The target is an HPF/RaiA family ribosome-associated protein from Hydrogenophaga.

Target sequence: MQVLFKSMNPDARDISGWAHERVRFVMRRLAPRLSRTTVQLQDLDGLRHGIDKRCTVEVVSQDGQRVIAKAQARDWKAALVLALDKCIEALKRTTAKRRVRQKLPAAALALGE

Starting antibody Fv, numbered sequentially along each chain: VH: EVQLVESGGGLVQPKGSLKLSCAASGFTFSTYDMNWVRQAPGKGLEWVARIDSKSSKYVTYYADSVKDRFTISRDDSQSMLYLQMNNLKTEDTAMYYCVRSNEDYWGQGTSVTVSS VL: DIQMTQSPASLSASVGETVTITCRASGNIAIFFAWFQQKQGKSPQLLVYNARYLMDGVPSRFSGSGSGTQYSLKINSLQPEDFGSYYCQHYYSVPWTFGGGTKLEIK

Predicted starting complex, target first:
Amino acid sequence: MQVLFKSMNPDARDISGWAHERVRFVMRRLAPRLSRTTVQLQDLDGLRHGIDKRCTVEVVSQDGQRVIAKAQARDWKAALVLALDKCIEALKRTTAKRRVRQKLPAAALALGE
Amino acid sequence: EVQLVESGGGLVQPKGSLKLSCAASGFTFSTYDMNWVRQAPGKGLEWVARIDSKSSKYVTYYADSVKDRFTISRDDSQSMLYLQMNNLKTEDTAMYYCVRSNEDYWGQGTSVTVSS
Amino acid sequence: DIQMTQSPASLSASVGETVTITCRASGNIAIFFAWFQQKQGKSPQLLVYNARYLMDGVPSRFSGSGSGTQYSLKINSLQPEDFGSYYCQHYYSVPWTFGGGTKLEIK
């Protein structure tokens, strides 16, 4: 799984090493089935009094399917963690639909609960 | 294989000083935040200090119980984490663990006893 | 500072039983929450991260749940190897704090 860091904000560049390792840790069980995870960090205009950091996570599976999840928080690390959680939930729903339709083995869907 | 090996513990008198070390291997040390966590005999876990990775500017954080007495530091070129402990008190008696970020790997610990 | 109130402090149960350990945070920590197991004489080991995700090698009889301020660890069909101490931790903001621990004794 390739991990790409896509940020236009200088502050977000400071956490890129941590963010890379956090994504690999959290996504480790899915990684064999994923081709790319792209992380985008944005500082929001219009300011919501301290909840002004957005993380967008796009995941592309080996078969070309895409999942996108977004979260906002007071800081970059929190925004990333919340976005990854949403992304994993979305991937679980997509995998569950395929398993029902394609009758995939349960072991192939072994995500951490 | 990820390994964290603490050393430098021992018996020390109150108001004394001690420096703990943690040798890291099997991972890219410079990209991880690092922590010290301690456990007094028969007690629970207490977070002590943290130092951020290089990309997060090596910011340090301390528990109130050790602030101004303990200093966390790191040497990324040697993959080493340190804890300088000054003005030690009997309540600092504990097993001290080196812990990397995501808390997925802990060292075996090094024992510190502060006793007159 | 956010405090973690863990209960019970100790728990005795038979093999095959189901137990639940709880932690309450004094403020909202979203899902920035972990469970650790410490077997006697060993270092703590991460069991559950982000409230509900199991670490590699953790049996599926373990499950974590919760959000906001309330969290639980459930262990179905207790096995002899589940004996030990369990700690919760939040990592939402500094200082990071642990719960007081739960000693699980199996008989």

All structures and binding outcomes here are computed predictions, not laboratory measurements.

## Mutant 1: light Y53R

What happens when arginine replaces this CDR-L2 tyrosine? Predicted affinity is higher, and the edit is kept. The tyrosine hydrogen-bonds to target D85 and rests against D85 and I88. Arginine still leans on I88, but it hydrogen-bonds to the D85 backbone and forms salt bridges with D85 and E89. Matching this acidic patch probably outweighs the cost of sitting near target K92. Elsewhere, heavy T31 gains a hydrogen bond to target E21.

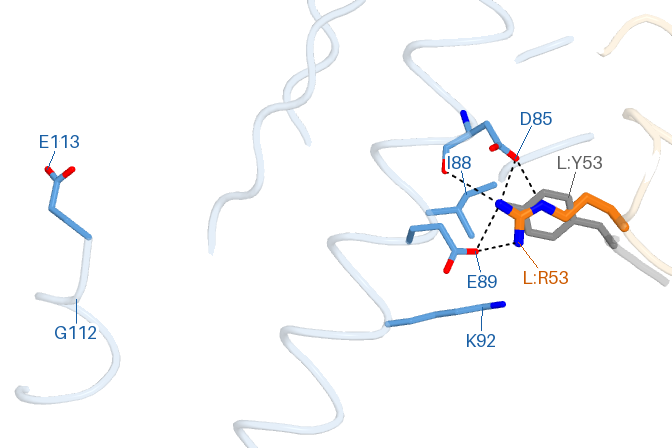
Light Y53R beside target D85, I88, E89 and K92, with the old side chain gray, the new one orange and target residues blue. Throughout, dashed lines are the polar contacts of just the one model drawn; the discussion ignores those that don't recur across predictions.

## Mutant 2: heavy S56D

How does an aspartate fare here in CDR-H2? The mutant is predicted to bind far more weakly than the best design so far. The serine only grazes target D14, G17 and W18, yet with aspartate no reliable complex emerges. Placing a negative charge near D14 is a plausible cause.

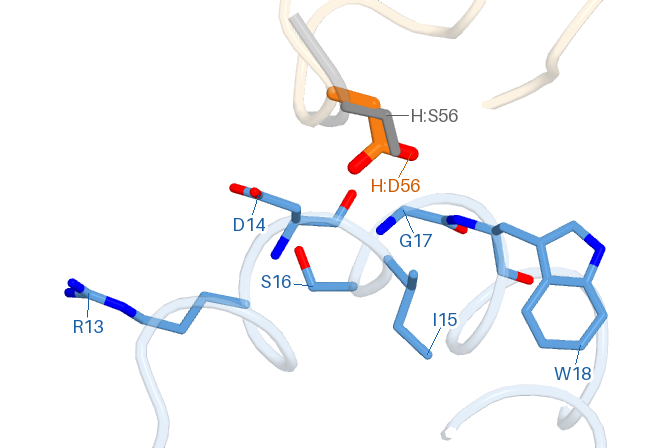
Heavy S56D, overlaid on the earlier design's pose, near target D14, G17 and W18.

## Mutant 3: light Y92F

What does removing a hydroxyl in CDR-L3 do? It is expected to hurt badly. The tyrosine hydrogen-bonds to target D75, which phenylalanine cannot do, and the mutant has no dependable binding mode. Since the ring is unchanged, the hydroxyl appears to be what matters.

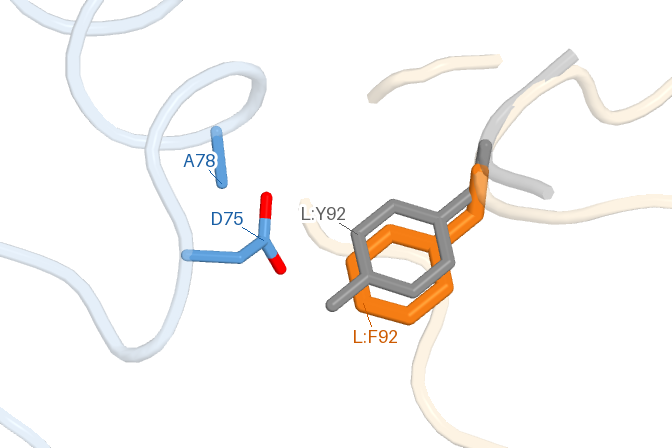
Light Y92F, placed on the earlier design's pose, with target D75 and A78.

## Mutant 4: light Y92W

And tryptophan at the same position? This edit is predicted to be strongly deleterious, leaving the antibody's placement uncertain. Tryptophan has an NH that can donate a hydrogen bond, but its larger ring presumably cannot present it to target D75 the way tyrosine presents its hydroxyl.

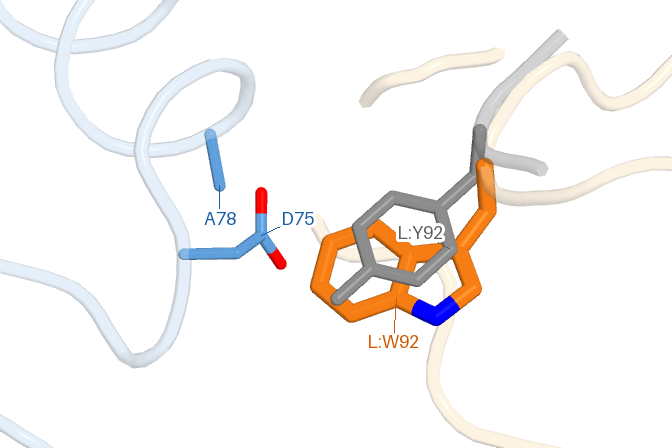
Light Y92W, superimposed on the earlier design's pose, with target D75 and A78.

## Mutant 5: light R53I

How does isoleucine compare with the new CDR-L2 arginine? Predicted affinity is much lower, and no trustworthy complex forms. Isoleucine might suit target I88, but it can neither hydrogen-bond to D85 nor pair with the charges of D85 and E89. Even the original tyrosine offers D85 a polar partner, so that loss is the likely problem.

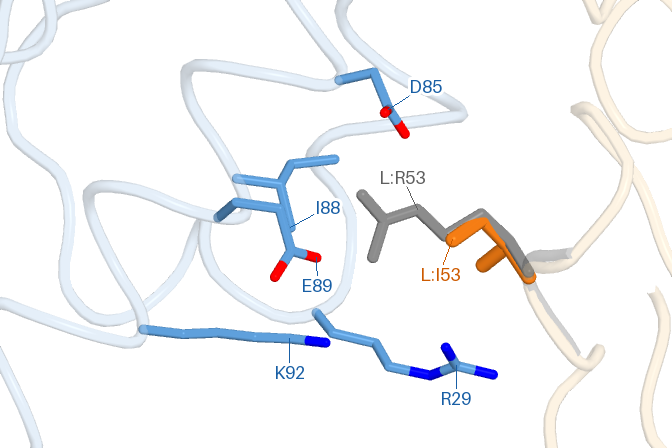
Light R53I, set on the earlier design's pose, among target D85, I88, E89 and K92.

## Mutant 6: heavy N102D

What follows from turning this CDR-H3 amide into an acid? The edit is expected to hurt a great deal. The asparagine hydrogen-bonds to target R22 and lies against F25. Aspartate looks like a natural partner for R22, yet the model finds no convincing way to dock the mutant. Target E21 is also close and may repel the new charge.

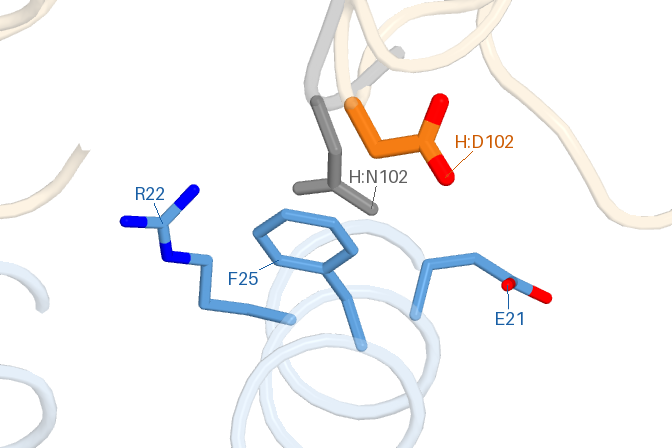
Heavy N102D, overlaid on the earlier design's pose, with target E21, R22 and F25.

## Mutant 7: light N50G

What if this CDR-L2 side chain is removed altogether? The mutant is predicted to bind much more weakly and has no well-defined position on the target. Glycine gives up the asparagine's hydrogen bond to target R22 and may also loosen the loop. Either effect could be responsible.

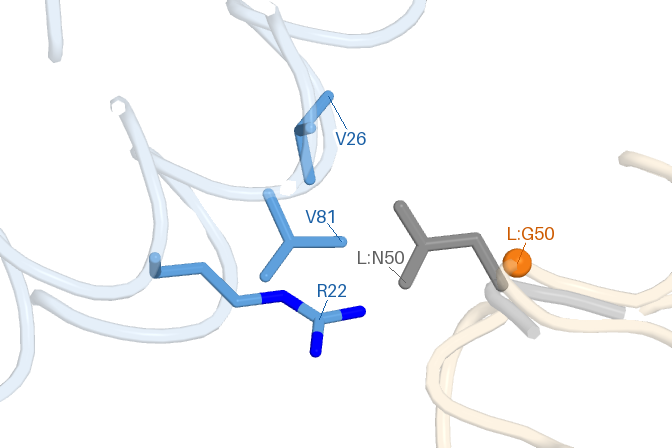
Light N50G, placed on the earlier design's pose, near target R22, V26 and V81.

## Mutant 8: light I31S

How does serine do in place of this CDR-L1 isoleucine? Predicted affinity falls sharply, with no reliable complex to inspect. The isoleucine nestles against target V81, L82 and D85. Serine is small and polar, so it probably leaves the hydrophobic surface of V81 and L82 poorly covered.

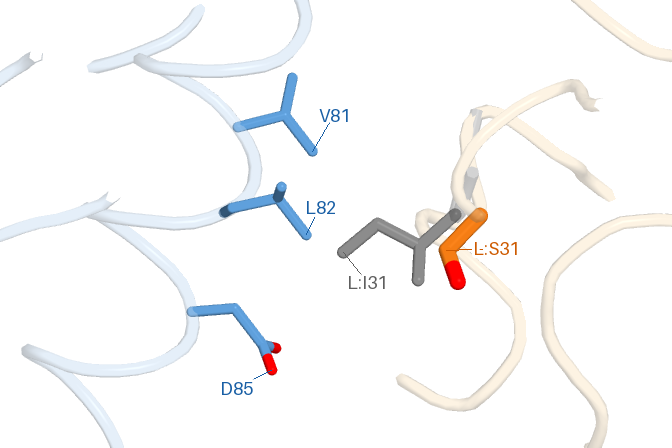
Light I31S, superimposed on the earlier design's pose, facing target V81, L82 and D85.

## Mutant 9: heavy N102K

What about a positive charge at heavy 102? It is predicted to be highly deleterious, and the binding mode becomes uncertain. Lysine would put a long, charged side chain where asparagine hydrogen-bonds to target R22 and touches F25. With both charges faring poorly, this spot between target E21 and R22 seems to prefer a compact, neutral amide.

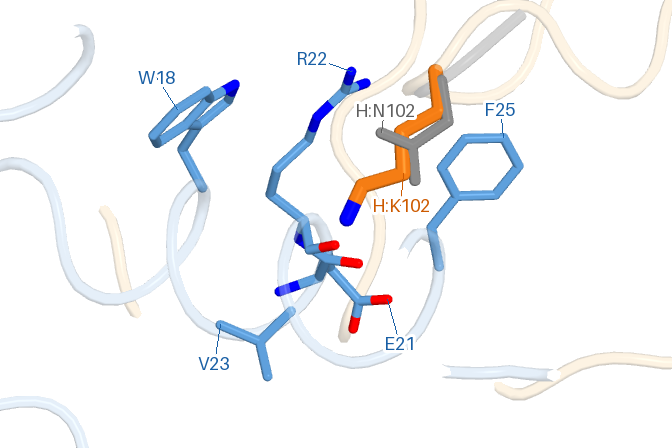
Heavy N102K, set on the earlier design's pose, near target W18, E21, R22 and F25.

## Mutant 10: light Y49F

What does this framework tyrosine's hydroxyl contribute? Removing it is predicted to be neutral, and the edit is not kept. Tyrosine lies against target F25 and R28 and hydrogen-bonds to R28. Phenylalanine loses that bond but keeps the packing and also touches V26, suggesting that the ring does most of the work.

Other contacts shift too. Heavy D33 pairs with target K77, heavy S56 makes a backbone hydrogen bond with target D14, and light F32 moves from target K77 to L82. Light Y91 loses its hydrogen bond to target R22.

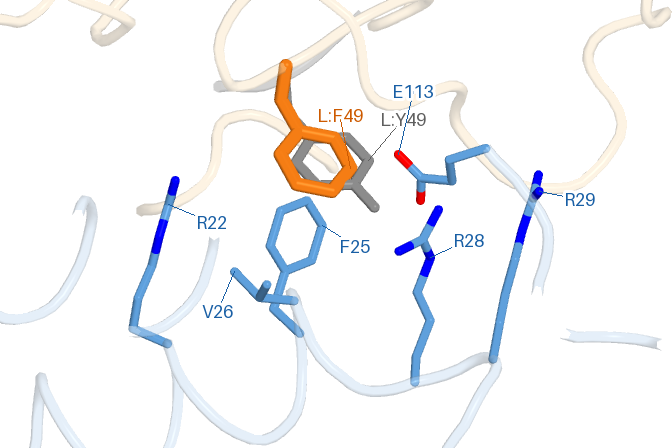
Light Y49F with target F25, V26, R28 and R29.

## Mutant 11: light I31T

How does threonine, branched like isoleucine, fare at light 31? It is expected to hurt severely, and the mutant cannot be placed with any certainty. Threonine is shorter and carries a hydroxyl. Together with the serine result, this suggests that the patch at target V81, L82 and D85 needs nonpolar bulk, and that branching is not enough.

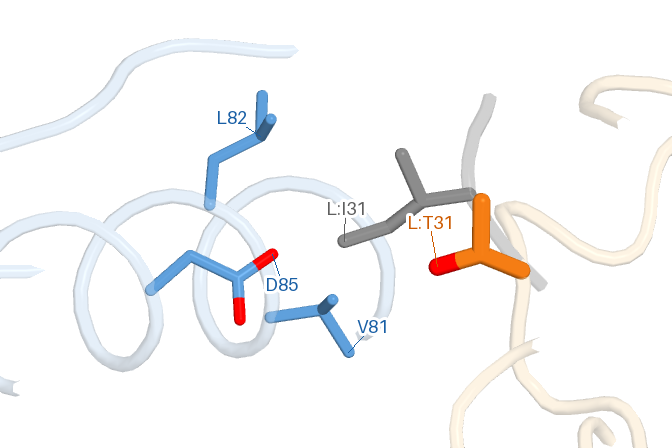
Light I31T facing target V81, L82 and D85.

## Mutant 12: light R53F

What happens with an aromatic ring back at light 53? Predicted affinity is far lower, and no dependable complex results. Phenylalanine could cover target I88, but it lacks both arginine's charge and tyrosine's hydroxyl. The residues tried here thus appear to sort by what they offer target D85: salt bridging is favored, a hydrogen bond is workable, and a purely nonpolar side chain does poorly.

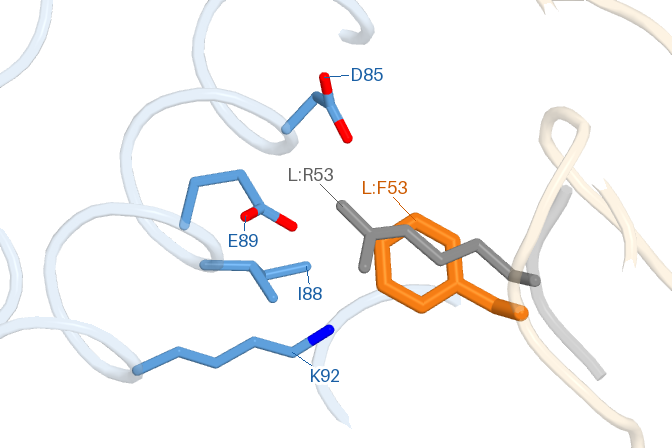
Light R53F among target D85, I88, E89 and K92.

## Mutant 13: light Y91W

What does a larger ring do at this CDR-L3 position? The mutant is predicted to bind far more tightly, and Y91W joins Y53R in the best design so far. Tyrosine hydrogen-bonds to target R22 and rests against it. Tryptophan gives up the bond but spreads across W18, R22 and V81, probably burying more nonpolar surface.

Heavy D33, heavy S56 and light F32 shift their contacts just as they do with the neutral light Y49F. That points to the tryptophan's own packing as the source of the gain.

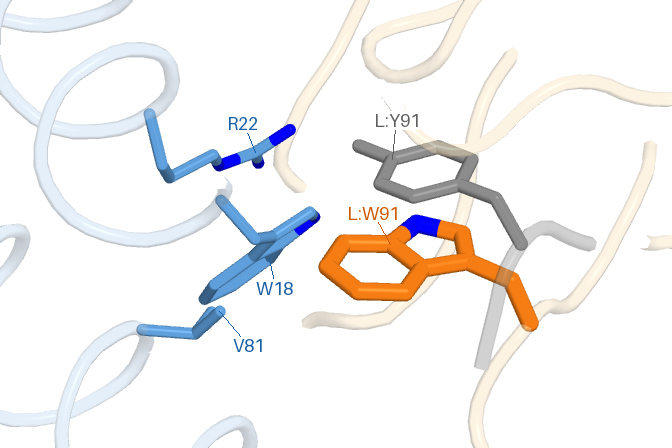
Light Y91W with target W18, R22 and V81.

## Mutant 14: heavy N102D

How does this aspartate behave with light W91 in place? Predicted affinity is lower than for the best design so far, though this time a complex can be examined. Aspartate hydrogen-bonds to target W18 and presses against W18 and R22, without forming a salt bridge. The asparagine's hydrogen bond to R22 and its contact with F25 are gone.

Nearby, heavy T28 replaces heavy T31 as a partner for target E21, and heavy S55 loses its bond to the target G17 backbone. The charge seems to unsettle an arrangement that suits the neutral amide.

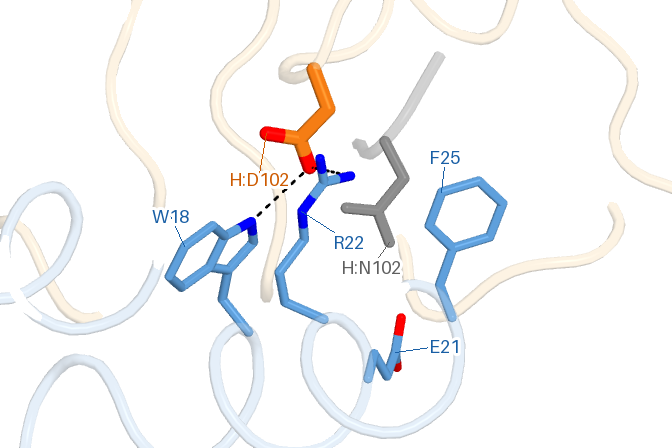
Heavy N102D with target W18, E21, R22 and F25.

## Mutant 15: heavy T31W

What does tryptophan do in CDR-H1? Predicted affinity is about the same, so threonine stays. Threonine touches target G17 and E21 and hydrogen-bonds to E21. Tryptophan trades that bond for contact with W18. Heavy Y32 also reaches target W18 and heavy S53 bonds to target K77, but heavy S55 and S56 lose hydrogen bonds to the target backbone at G17 and D14. The gains and losses appear to cancel.

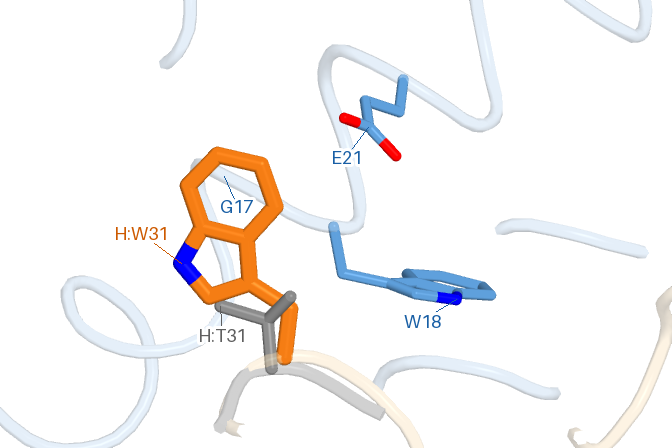
Heavy T31W, with the old binder laid onto the new pose, beside target G17, W18 and E21.

## Mutant 16: heavy S56D

What does aspartate at heavy 56 do in the current design? It is expected to hurt, and is not adopted. The serine now hydrogen-bonds to the backbone of target D14. Aspartate instead lies against D14 and I15 and bonds to the backbone of S16, G17 and W18.

Those bonds look attractive, but heavy D33 loses its salt bridge with target K77, and light F32 and D56 lose packing on target L82 and R28. Accommodating an acid next to D14 may pull the rest of the interface out of line.

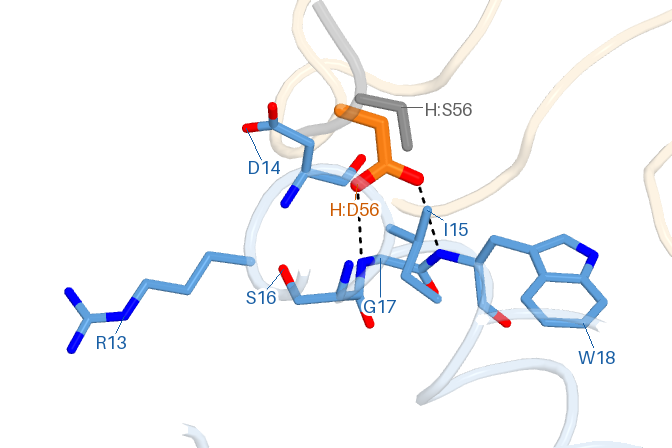
Heavy S56D beside target D14, I15, S16, G17 and W18.

## Mutant 17: light A30K

How does lysine compare with this CDR-L1 alanine? The edit is predicted to be beneficial and is carried forward. Alanine has no consistent contact with the target, and lysine only brushes target L82, so the contacts do not explain the gain.

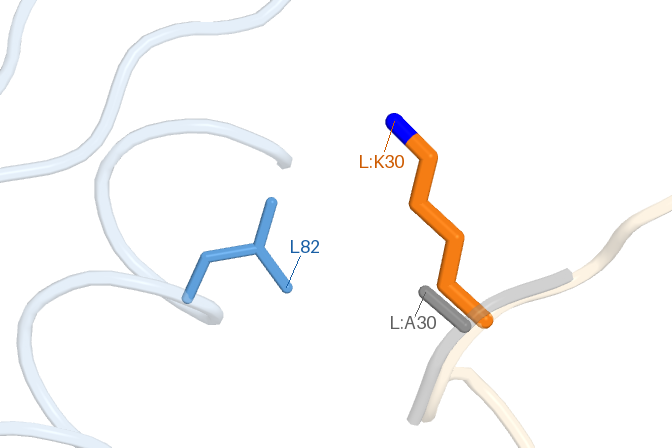
Light A30K near target L82.

## Mutant 18: light F32L

What if leucine replaces this CDR-L1 ring? The mutant is predicted to bind much more weakly, so phenylalanine stays. The ring covers target A78, V81 and L82, while leucine reaches only A78 and V81. Heavy T31 also lets go of target E21, and heavy S56 loses a hydrogen bond to the target D14 backbone.

New contacts, including light K30 with target L82 and heavy D52 with target K77, do not compensate. The broad ring probably both fills this hydrophobic patch and helps seat the antibody.

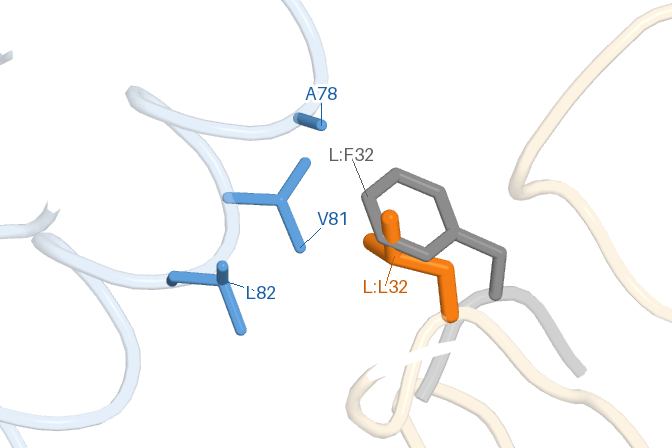
Light F32L facing target A78, V81 and L82.

## What the predictions favor

The best design overall carries light A30K/Y53R/Y91W and is predicted to bind far more tightly than the starting antibody.

Final sequence: VH: EVQLVESGGGLVQPKGSLKLSCAASGFTFSTYDMNWVRQAPGKGLEWVARIDSKSSKYVTYYADSVKDRFTISRDDSQSMLYLQMNNLKTEDTAMYYCVRSNEDYWGQGTSVTVSS VL: DIQMTQSPASLSASVGETVTITCRASGNIKIFFAWFQQKQGKSPQLLVYNARRLMDGVPSRFSGSGSGTQYSLKINSLQPEDFGSYYCQHWYSVPWTFGGGTKLEIK

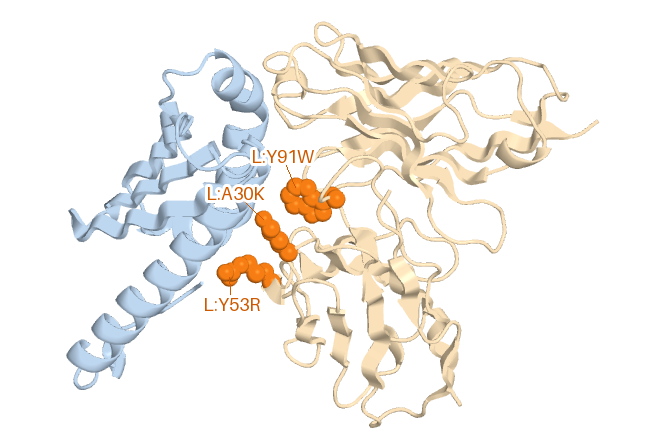
The whole final complex, with the target pale blue, the binder pale orange and side chains that differ from the start as orange spheres.

The predictions favor broad nonpolar coverage of the target's helical face. That means tryptophan at light 91 over target W18, R22 and V81, phenylalanine at light 32 over target A78, V81 and L82, and isoleucine at light 31 beside it. Light 49 can be tyrosine or phenylalanine against target F25 and R28. Extra bulk at heavy 31 brings no predicted benefit.

Charge is favored where it complements the target. Arginine at light 53 joins light R52 at target D85 and E89, while light D56, left untested, pairs with target R28 and R29. Lysine at light 30 is also favored, for unclear reasons.

Elsewhere, neutral polar groups are preferred: asparagines at light 50 and heavy 102 for target R22, serine at heavy 56 for the target D14 backbone, and tyrosine at light 92, which bonds to target D75 in an earlier model.

The predictions argue against shrinking light 31, 32 or 50, making light 53 purely nonpolar, swapping light Y92 for another aromatic, putting either charge at heavy 102, or placing an acid at heavy 56.